# Reading an Interface One Substitution at a Time: An Antibody Fv on a Tat Pathway Signal Protein

The target is a Tat pathway signal protein from Brevundimonas, possibly only one domain of it. The binder is an antibody Fv, a heavy-chain variable domain (H:) paired with a light-chain one (L:). Both the structures and the outcomes here are computed, not measured, so read every statement about binding as a model's prediction.

Target: MDRRQMITGLWASSCLMAAAPAAYAGPKAEGGSSAGGQLRMALTNATVLRRTGRRGVMSVESTLDIADGALFERAKLSQPRLNAAFNEAIQLYASRMLPHAVPDLNAITATLQRATDCVLGRAGAKVLLGTVMVT

Starting binder: VH: EVKLLESGGGLVQPGGSLKLSCAASGFTIRKNWMNWVRQAPGKGLEWIGEIQPDRGYTNYTPSLKDKFIISRDNAKNTLYLQMIKVRSEDTALYYCVRGLGNLGIFDSWGQGTLVTVSA VL: QAVVTQESALTTSPGETVTLTCRSSTGAVTNGHQANWVQEKPDHLFTGLIGGAIFRVPGVPARFSGSLIGDKAALTITGAQTEDEAIYFCALNYNQHWVFGGGTKLTVL

Backbone model:
């Protein structure tokens, strides 16, 4: 592994869309024909260990706020992949939580934002975190 | 205290139009998912559509898309339902419903306003 | 086109545990359906109970709980009370639109 691949690969390796094709010009501003929207994500659950050693469930509520109409349409079509990526991200986060730890909302938002941008191949879909609950 | 009060129902002829209102208090409609739901006589509930927080995008039951227009006036804290070319099957109680949180939980309901479509 | 199916009627007694179910015509109910439970009392007095399958609306008594059981959403009333006699509707989200079930009439005798 050469030095360029080591530096670039570490920072870009979190997303398969690294160096996304320049040919994807992004959504066009012509006409603003599609309105954006908020896209409800599936409620994401993951098992956590409680302080007592008993199993609990962390539930994460989120939406995507997407102003660009073309991106919003693509996100709707990509929702199965987005939900799967969210599920993987939250399960990984939960598996690394210490049994006494309180969920770190900023960390959860950041990992979901990275998953969103990776699936969509660009920024512009803002993760809005709702309730995070441990039962 | 959260309150929702629908108004503007009444008798309307087939092919006519009607605009229902819902005055909200105890919360800000711009910050919430707001819904219209109807119940025809002797029938269950039917979700008509929503207006989303902040940007105010609308979304509808697909089969009802061209029959209704949902809008709001954030300064008056009021939700609207415009009914277009009504038919007899549009006779129902029409409810204004708050969607709580990002999941749009149907937590608070108005008492409904009756729309009767008859010749 | 999705159809949401509920029991038409159930009978229970005070102090009993009763479970109402909500089934989708399209397959198993998942977290993506964001199951919602709403109580209707006479005359057309509607109150939200549960959303997101498991989230209790603030102020709703703890005896009400929501879950996914098998391929269905469920509303469980642990220790039913006479005031719980009502019609209970579920709603499921399909690709950003909601479909209500036909409602379950719960009788508490």

Residues are numbered sequentially along each chain, not by an antibody scheme. Residues without a prefix belong to the target.

In the starting model, the heavy chain covers the target strand around Gln38 and Arg40. H:Trp33 lies against both residues, H:Glu50 forms a salt bridge with Arg40, and H:Gln52 and H:Pro53 hydrogen-bond with Gln38. Further along, H:Arg55 pairs with Asp65, while H:Tyr57 rests on Ala35, Gly36 and Gly37. The third heavy-chain loop, with H:Asn102 and H:Leu103, reaches Glu61. The light chain gathers around Leu43 through L:Asn31, L:Ile54 and L:Phe55, with L:Gln34 and L:Gln96 close to Arg40.

Each variant below is compared with the running best. A substitution is carried forward only if the variant is predicted to bind better.

## 1. H:G104R

Q: With H:G104R, is predicted binding to the target tightened or loosened?

A: Loosened, by the look of it, and the predicted loss is large. H:Gly104 sits in the third heavy-chain loop, making only slight contact with Arg40. The arginine variant gets no reliable placement on the target, so there are no new contacts to compare. One plausible reason is charge and size: a long, positive side chain replaces the smallest residue close to a positive Arg40. The starting design remains the running best.

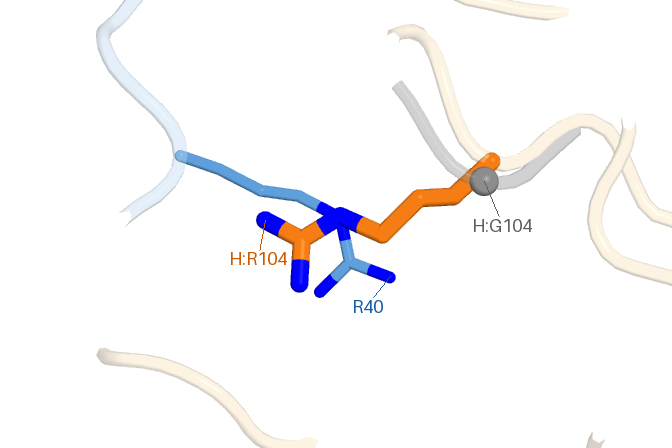
H:G104R laid onto the earlier design's pose, with the old residue in gray, the new side chain in orange and the target's Arg40 in blue. In every panel, a dashed line is a polar contact in that particular model; the text follows the consensus of the predictions, so the two can differ.

## 2. H:N102A

Q: Is the H:N102A variant worth synthesizing if my goal is a binder predicted to hold on more tightly?

A: Yes, likely worth it; binding is predicted to improve. H:Asn102, in the same loop, starts with a backbone hydrogen bond to Glu61, a side-chain hydrogen bond to the backbone of Leu128, and packing against Glu61 and Thr63. Alanine keeps only light contact with Glu61, Thr63 and Gly130. Nearby, H:Leu103 now also lies against Arg40, while H:Tyr57 lets go of Ala35. On paper this is mostly a loss, so the contacts don't account for the gain. H:N102A is carried forward.

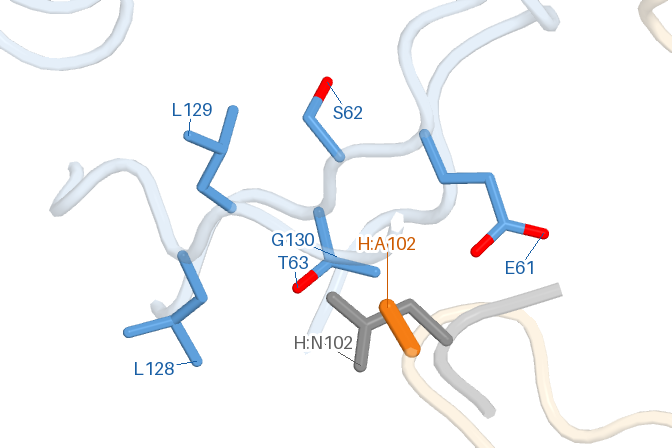
H:N102A beside target residues Glu61, Ser62, Thr63, Leu128, Leu129 and Gly130.

## 3. H:P53T

Q: Is the H:P53T variant a stronger binder?

A: No, it is predicted to be a much weaker binder. H:Pro53, in the second heavy-chain loop, rests against Gln38 in the running best. With threonine there, the model finds no dependable way to seat the binder, which leaves no new contact to examine. Proline restricts the backbone in a way threonine does not, so a less rigid loop may be part of the problem. H:Pro53 stays.

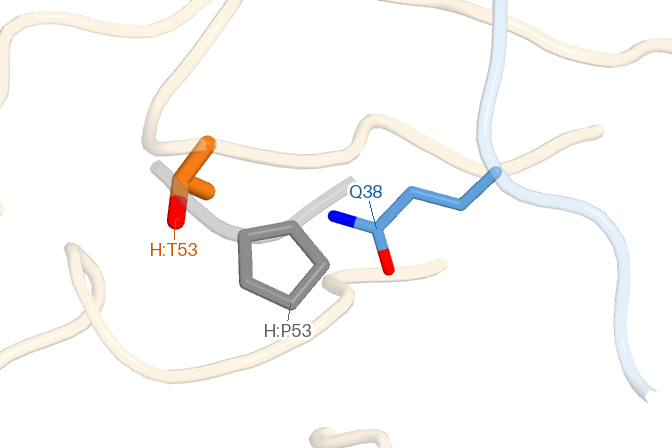
H:P53T laid onto the earlier design's pose, near the target's Gln38.

## 4. H:R55K

Q: Is the H:R55K variant predicted to be the better binder here?

A: No, it is predicted to be far worse. H:Arg55, also in the second heavy-chain loop, makes a salt bridge with Asp65 and lies against Ala67. Lysine carries the same positive charge, yet its variant has no trustworthy pose. That suggests positive charge alone is not enough here, though without a pose the contacts can't show what arginine supplies beyond it. H:Arg55 stays.

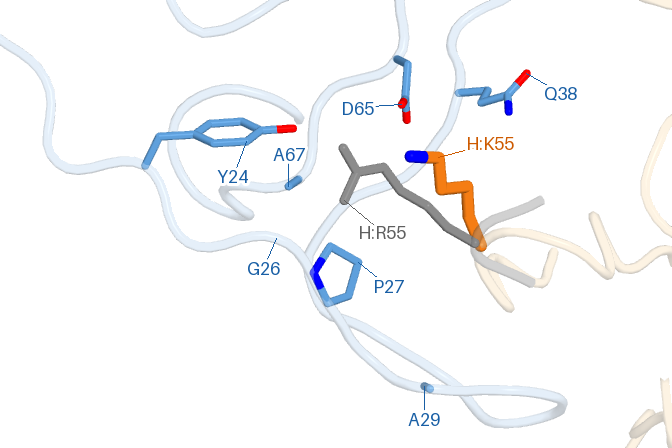
H:R55K laid onto the earlier design's pose, with target residues including Gln38, Asp65 and Ala67.

## 5. L:Q34F

Q: If the binder carried L:Q34F, would its predicted binding to the target get stronger?

A: Yes, it is expected to get stronger. L:Gln34, in the first light-chain loop, touches only Arg40 in the running best. Phenylalanine keeps that contact and spreads onto Met41 and Ala42 as well. The likely reason is that a larger, nonpolar ring suits this mostly nonpolar stretch better than a polar amide does. L:Q34F joins H:N102A in the running best.

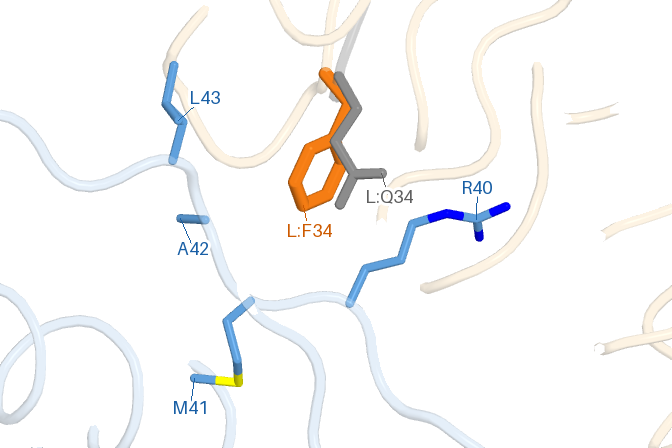
L:Q34F beside target residues Arg40, Met41, Ala42 and Leu43.

## 6. H:L103Y

Q: Is this binder improved by H:L103Y?

A: It appears so, according to the prediction. H:Leu103 makes a backbone hydrogen bond to Arg40 and rests on Arg40 and Glu61. Tyrosine instead packs against Met41, Leu43 and Glu61, and its side chain hydrogen-bonds to the backbone of Met41, Leu43 and Ser62.

The surroundings shift too. H:Ala102 gains a backbone hydrogen bond to Arg40, L:Gln96 also hydrogen-bonds with Arg40, and L:Ile54 reaches Met133, while L:Trp98 gives up its contact with Arg40. Tyrosine probably helps by pairing an aromatic ring with a polar hydroxyl, so one side chain can both pack and hydrogen-bond. H:L103Y is carried forward.

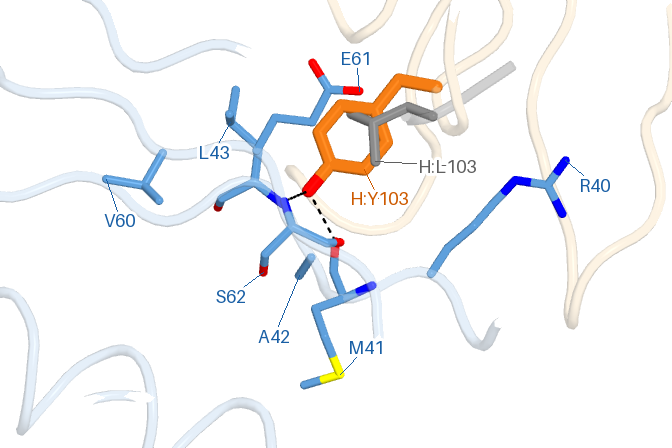
H:L103Y among target residues Arg40, Met41, Ala42, Leu43, Val60, Glu61 and Ser62.

## 7. H:Y103K

Q: With H:Y103K, is predicted binding to the target tightened or loosened?

A: Loosened, by the look of it; the variant is predicted to bind worse. The tyrosine's contacts with Met41, Leu43 and Ser62 disappear. Lysine concentrates on Glu61, with a salt bridge, packing and a backbone hydrogen bond. H:Ala102 also turns to Glu61, and L:Gln96 picks up the backbone of Arg40, but L:Asn31 loses a backbone hydrogen bond with Leu43, L:Phe34 leaves Met41 and L:Ile54 leaves Leu43. The new charge pair apparently doesn't repay the loss of an aromatic, hydrogen-bonding side chain. H:Tyr103 stays.

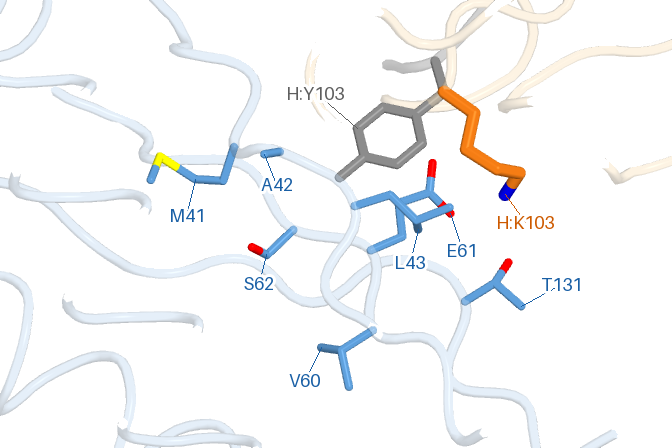
H:Y103K near target residues including Met41, Leu43, Glu61 and Ser62.

## 8. H:W33K

Q: Is the H:W33K variant worth synthesizing if my goal is a binder predicted to hold on more tightly?

A: No, it is predicted to bind much worse. H:Trp33, in the first heavy-chain loop, lies across Gln38 and Arg40. Lysine hydrogen-bonds to Gln38 and still touches Arg40, but now two positive charges sit close together. H:Tyr103 also loses its packing on Met41 and its hydrogen bond to the backbone of Ser62, despite a few new contacts elsewhere in the heavy chain. Charge repulsion, along with the loss of a broad aromatic surface, is a reasonable explanation. H:Trp33 stays.

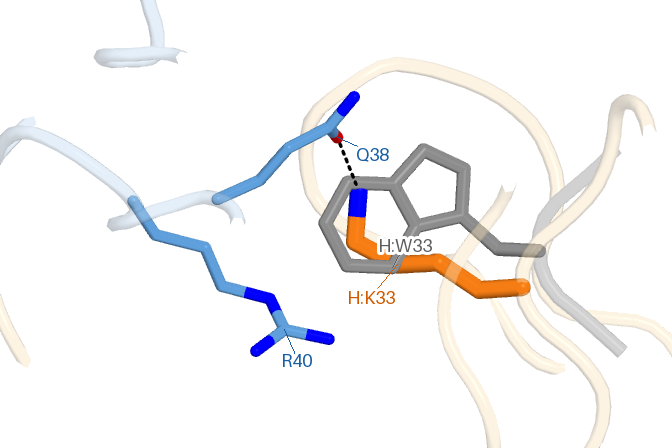
H:W33K beside the target's Gln38 and Arg40.

## 9. H:P53G

Q: Is the H:P53G variant a stronger binder?

A: No, it is predicted to be a weaker binder. By now H:Pro53 makes only marginal contact with Gln38, and glycine makes no lasting contact with the target at all. The larger changes are next door: H:Gln52 loses its packing on Gln38 and its hydrogen bond to that residue's backbone, and H:Arg55 drops Ala67. H:Tyr57 compensates in part by reaching Gln38 and Asp65. As with threonine, the loss of proline's rigidity may matter more than its own contact. H:Pro53 stays.

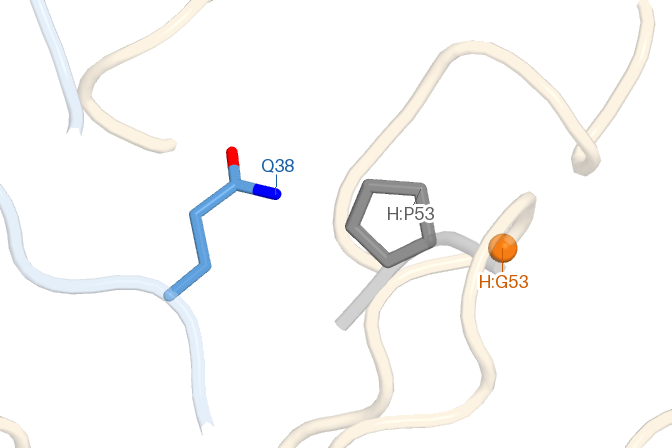
H:P53G near the target's Gln38.

## 10. L:F34Y

Q: Is the L:F34Y variant predicted to be the better binder here?

A: No, it is predicted to be far worse. L:Phe34 lies against Arg40, Met41 and Ala42. Tyrosine keeps Arg40 and Ala42, and its side chain hydrogen-bonds to the backbone of Met41. Meanwhile H:Tyr103 loses its own hydrogen bonds to the backbone of Met41 and Leu43, along with its packing on Met41. The added hydroxyl may make the two tyrosines compete for the same stretch of backbone. L:Phe34 stays.

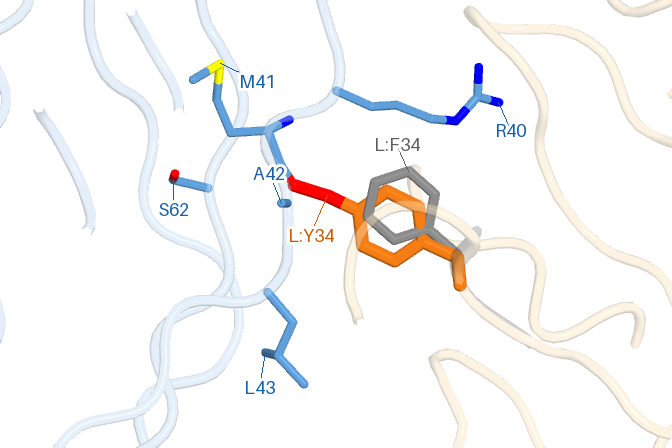
L:F34Y among target residues Arg40, Met41, Ala42, Leu43 and Ser62.

## 11. H:R55T

Q: If the binder carried H:R55T, would its predicted binding to the target get stronger?

A: No, it would be expected to weaken instead, and by a lot. H:Arg55 still has its salt bridge with Asp65 and its packing on Ala67. Threonine is short and uncharged, so it cannot form that salt bridge, and the variant again ends up without a believable pose. Losing the charge is the simplest explanation, though no new contacts exist to test it. H:Arg55 stays.

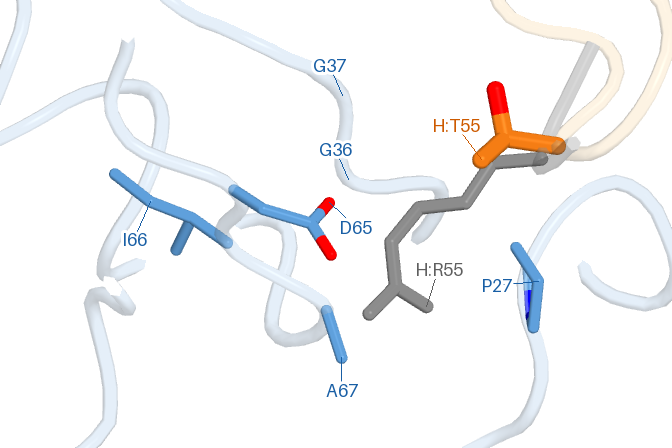
H:R55T laid onto the earlier design's pose, with target residues including Gly36, Asp65, Ile66 and Ala67.

## 12. H:A102N

Q: Is this binder improved by H:A102N?

A: It appears not; predicted binding is about the same. This substitution restores the starting residue, now beside H:Tyr103. H:Ala102 offers a backbone hydrogen bond to Arg40. Asparagine swaps it for packing on Glu61 and Thr63 and hydrogen bonds to Thr63 and the backbone of Leu128. In exchange, H:Tyr103 loses its Met41 packing and its Ser62 hydrogen bond, and L:Asn31 loses a backbone hydrogen bond with Leu43. These gains and losses may roughly cancel. H:Ala102 stays in the running best.

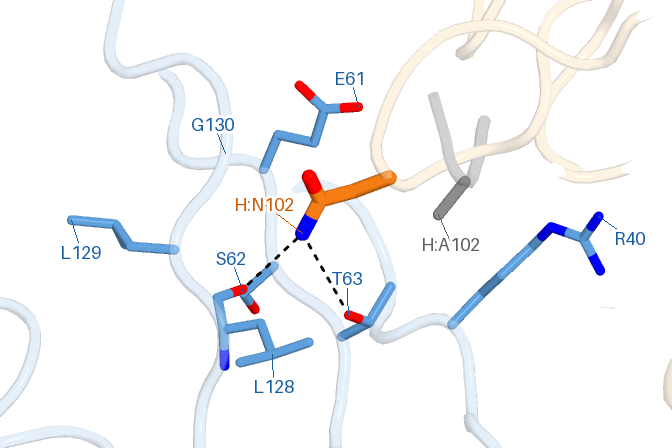
H:A102N near target residues including Arg40, Glu61, Thr63 and Leu128.

## 13. H:Y103W

Q: With H:Y103W, is predicted binding to the target tightened or loosened?

A: Loosened, by the look of it, with worse binding predicted. Tryptophan still packs on Leu43 and Glu61, but it loses Met41 and all of tyrosine's side-chain hydrogen bonds to the target backbone. New contacts from H:Trp33 to Thr63 and from L:Phe55 to Ser59 don't appear to make up for this. A bulky aromatic ring alone seems insufficient; tyrosine's hydroxyl probably matters too. H:Tyr103 stays.

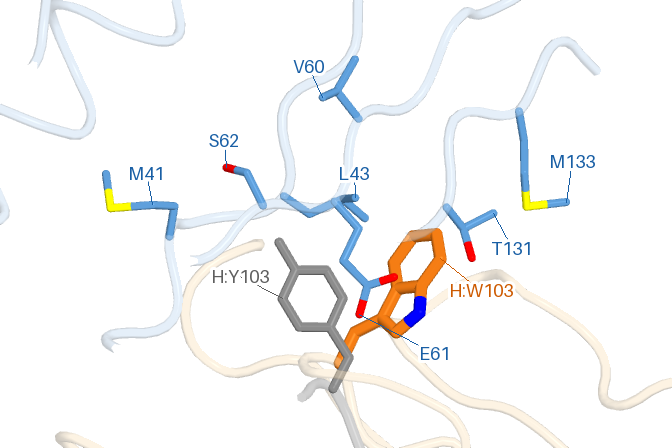
H:Y103W among target residues including Met41, Leu43, Glu61 and Ser62.

## 14. H:R55L

Q: Is the H:R55L variant worth synthesizing if my goal is a binder predicted to hold on more tightly?

A: No, it is predicted to bind much worse. The substitution replaces the partner of Asp65 with a nonpolar side chain of moderate size. Leucine might have suited Ala67, but it cannot answer Asp65's negative charge, which is a likely reason for the loss. Once more the model offers no pose firm enough to read contacts from. H:Arg55 stays.

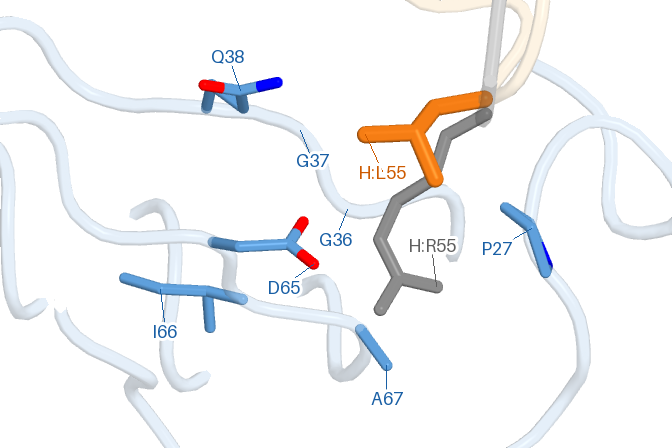
H:R55L laid onto the earlier design's pose, with target residues including Gln38, Asp65 and Ala67.

## 15. L:I54D

Q: Is the L:I54D variant a stronger binder?

A: No, it is predicted to be a weaker binder. L:Ile54, in the second light-chain loop, lies against Leu43 and Met133, and aspartate holds on to neither. H:Tyr103 also loses its Met41 packing and its hydrogen bond to the backbone of Leu43, while L:Gln96 gains hydrogen bonds with Arg40. A charged side chain is a poor match for two nonpolar neighbors, which probably explains much of the drop. L:Ile54 stays.

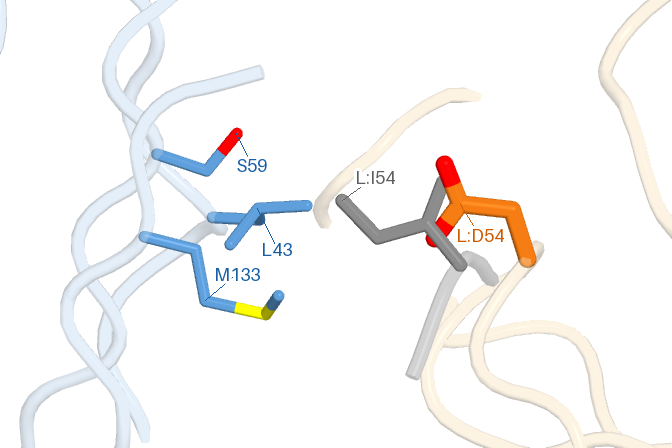
L:I54D beside target residues Leu43, Ser59 and Met133.

## 16. H:Y103E

Q: Is the H:Y103E variant predicted to be the better binder here?

A: No, it is predicted to be far worse. Glutamate touches only Glu61, placing two negative charges close together, and tyrosine's contacts with Met41, Leu43 and Ser62 are gone. L:Asn31 loses a backbone hydrogen bond with Leu43, and L:Gln96 no longer packs against Arg40. Repulsion added to the loss of the aromatic ring would fit this large drop. H:Tyr103 stays.

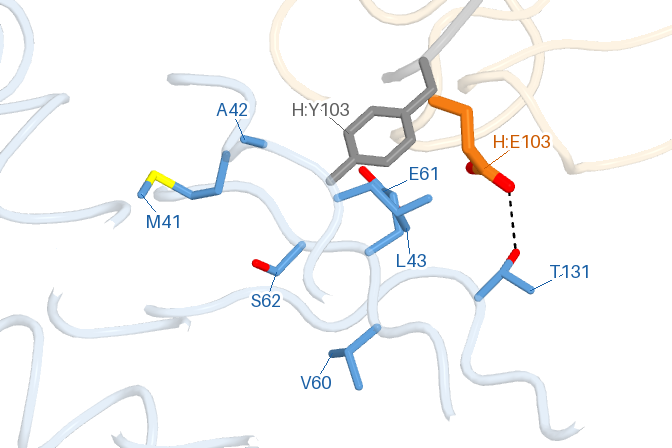
H:Y103E near target residues including Met41, Leu43, Glu61 and Ser62.

## The overall best

The overall best is the design from the sixth trial, carrying H:N102A/H:L103Y/L:Q34F. It is predicted to bind far better than the starting design.

Final binder: VH: EVKLLESGGGLVQPGGSLKLSCAASGFTIRKNWMNWVRQAPGKGLEWIGEIQPDRGYTNYTPSLKDKFIISRDNAKNTLYLQMIKVRSEDTALYYCVRGLGAYGIFDSWGQGTLVTVSA VL: QAVVTQESALTTSPGETVTLTCRSSTGAVTNGHFANWVQEKPDHLFTGLIGGAIFRVPGVPARFSGSLIGDKAALTITGAQTEDEAIYFCALNYNQHWVFGGGTKLTVL

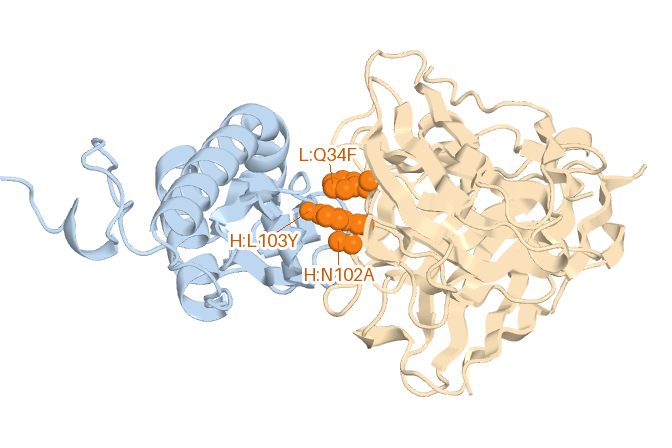
The whole final complex, with the target in pale blue, the binder in pale orange and the side chains that differ from the start as orange spheres.

## What this target wants from a binder

The predictions favor an aromatic side chain that can also hydrogen-bond at H:103, over Met41, Leu43 and Glu61. Tyrosine is predicted to beat leucine, lysine, tryptophan and glutamate there. At L:34, beside Arg40, Met41 and Ala42, they favor a purely nonpolar ring: phenylalanine over both glutamine and tyrosine.

Arg40 is best met by the broad face of H:Trp33, with H:Glu50 supplying the opposite charge, although H:Glu50 itself was never varied. Asp65 calls for arginine at H:55, since lysine, threonine and leucine are all predicted to fail badly. L:54 should stay nonpolar against Leu43 and Met133, on the evidence of a single substitution. Proline at H:53 is worth keeping even though it touches little, perhaps because it steadies the loop. H:102 is more forgiving: alanine is predicted to help beside leucine, but only to match asparagine once tyrosine is in place.

What to avoid, then, is added positive charge near Arg40, negative charge near Glu61, and charged side chains against the nonpolar patch around Leu43. A new salt bridge is not automatically a gain either: lysine at H:103 forms one with Glu61 and is still predicted to bind worse than tyrosine.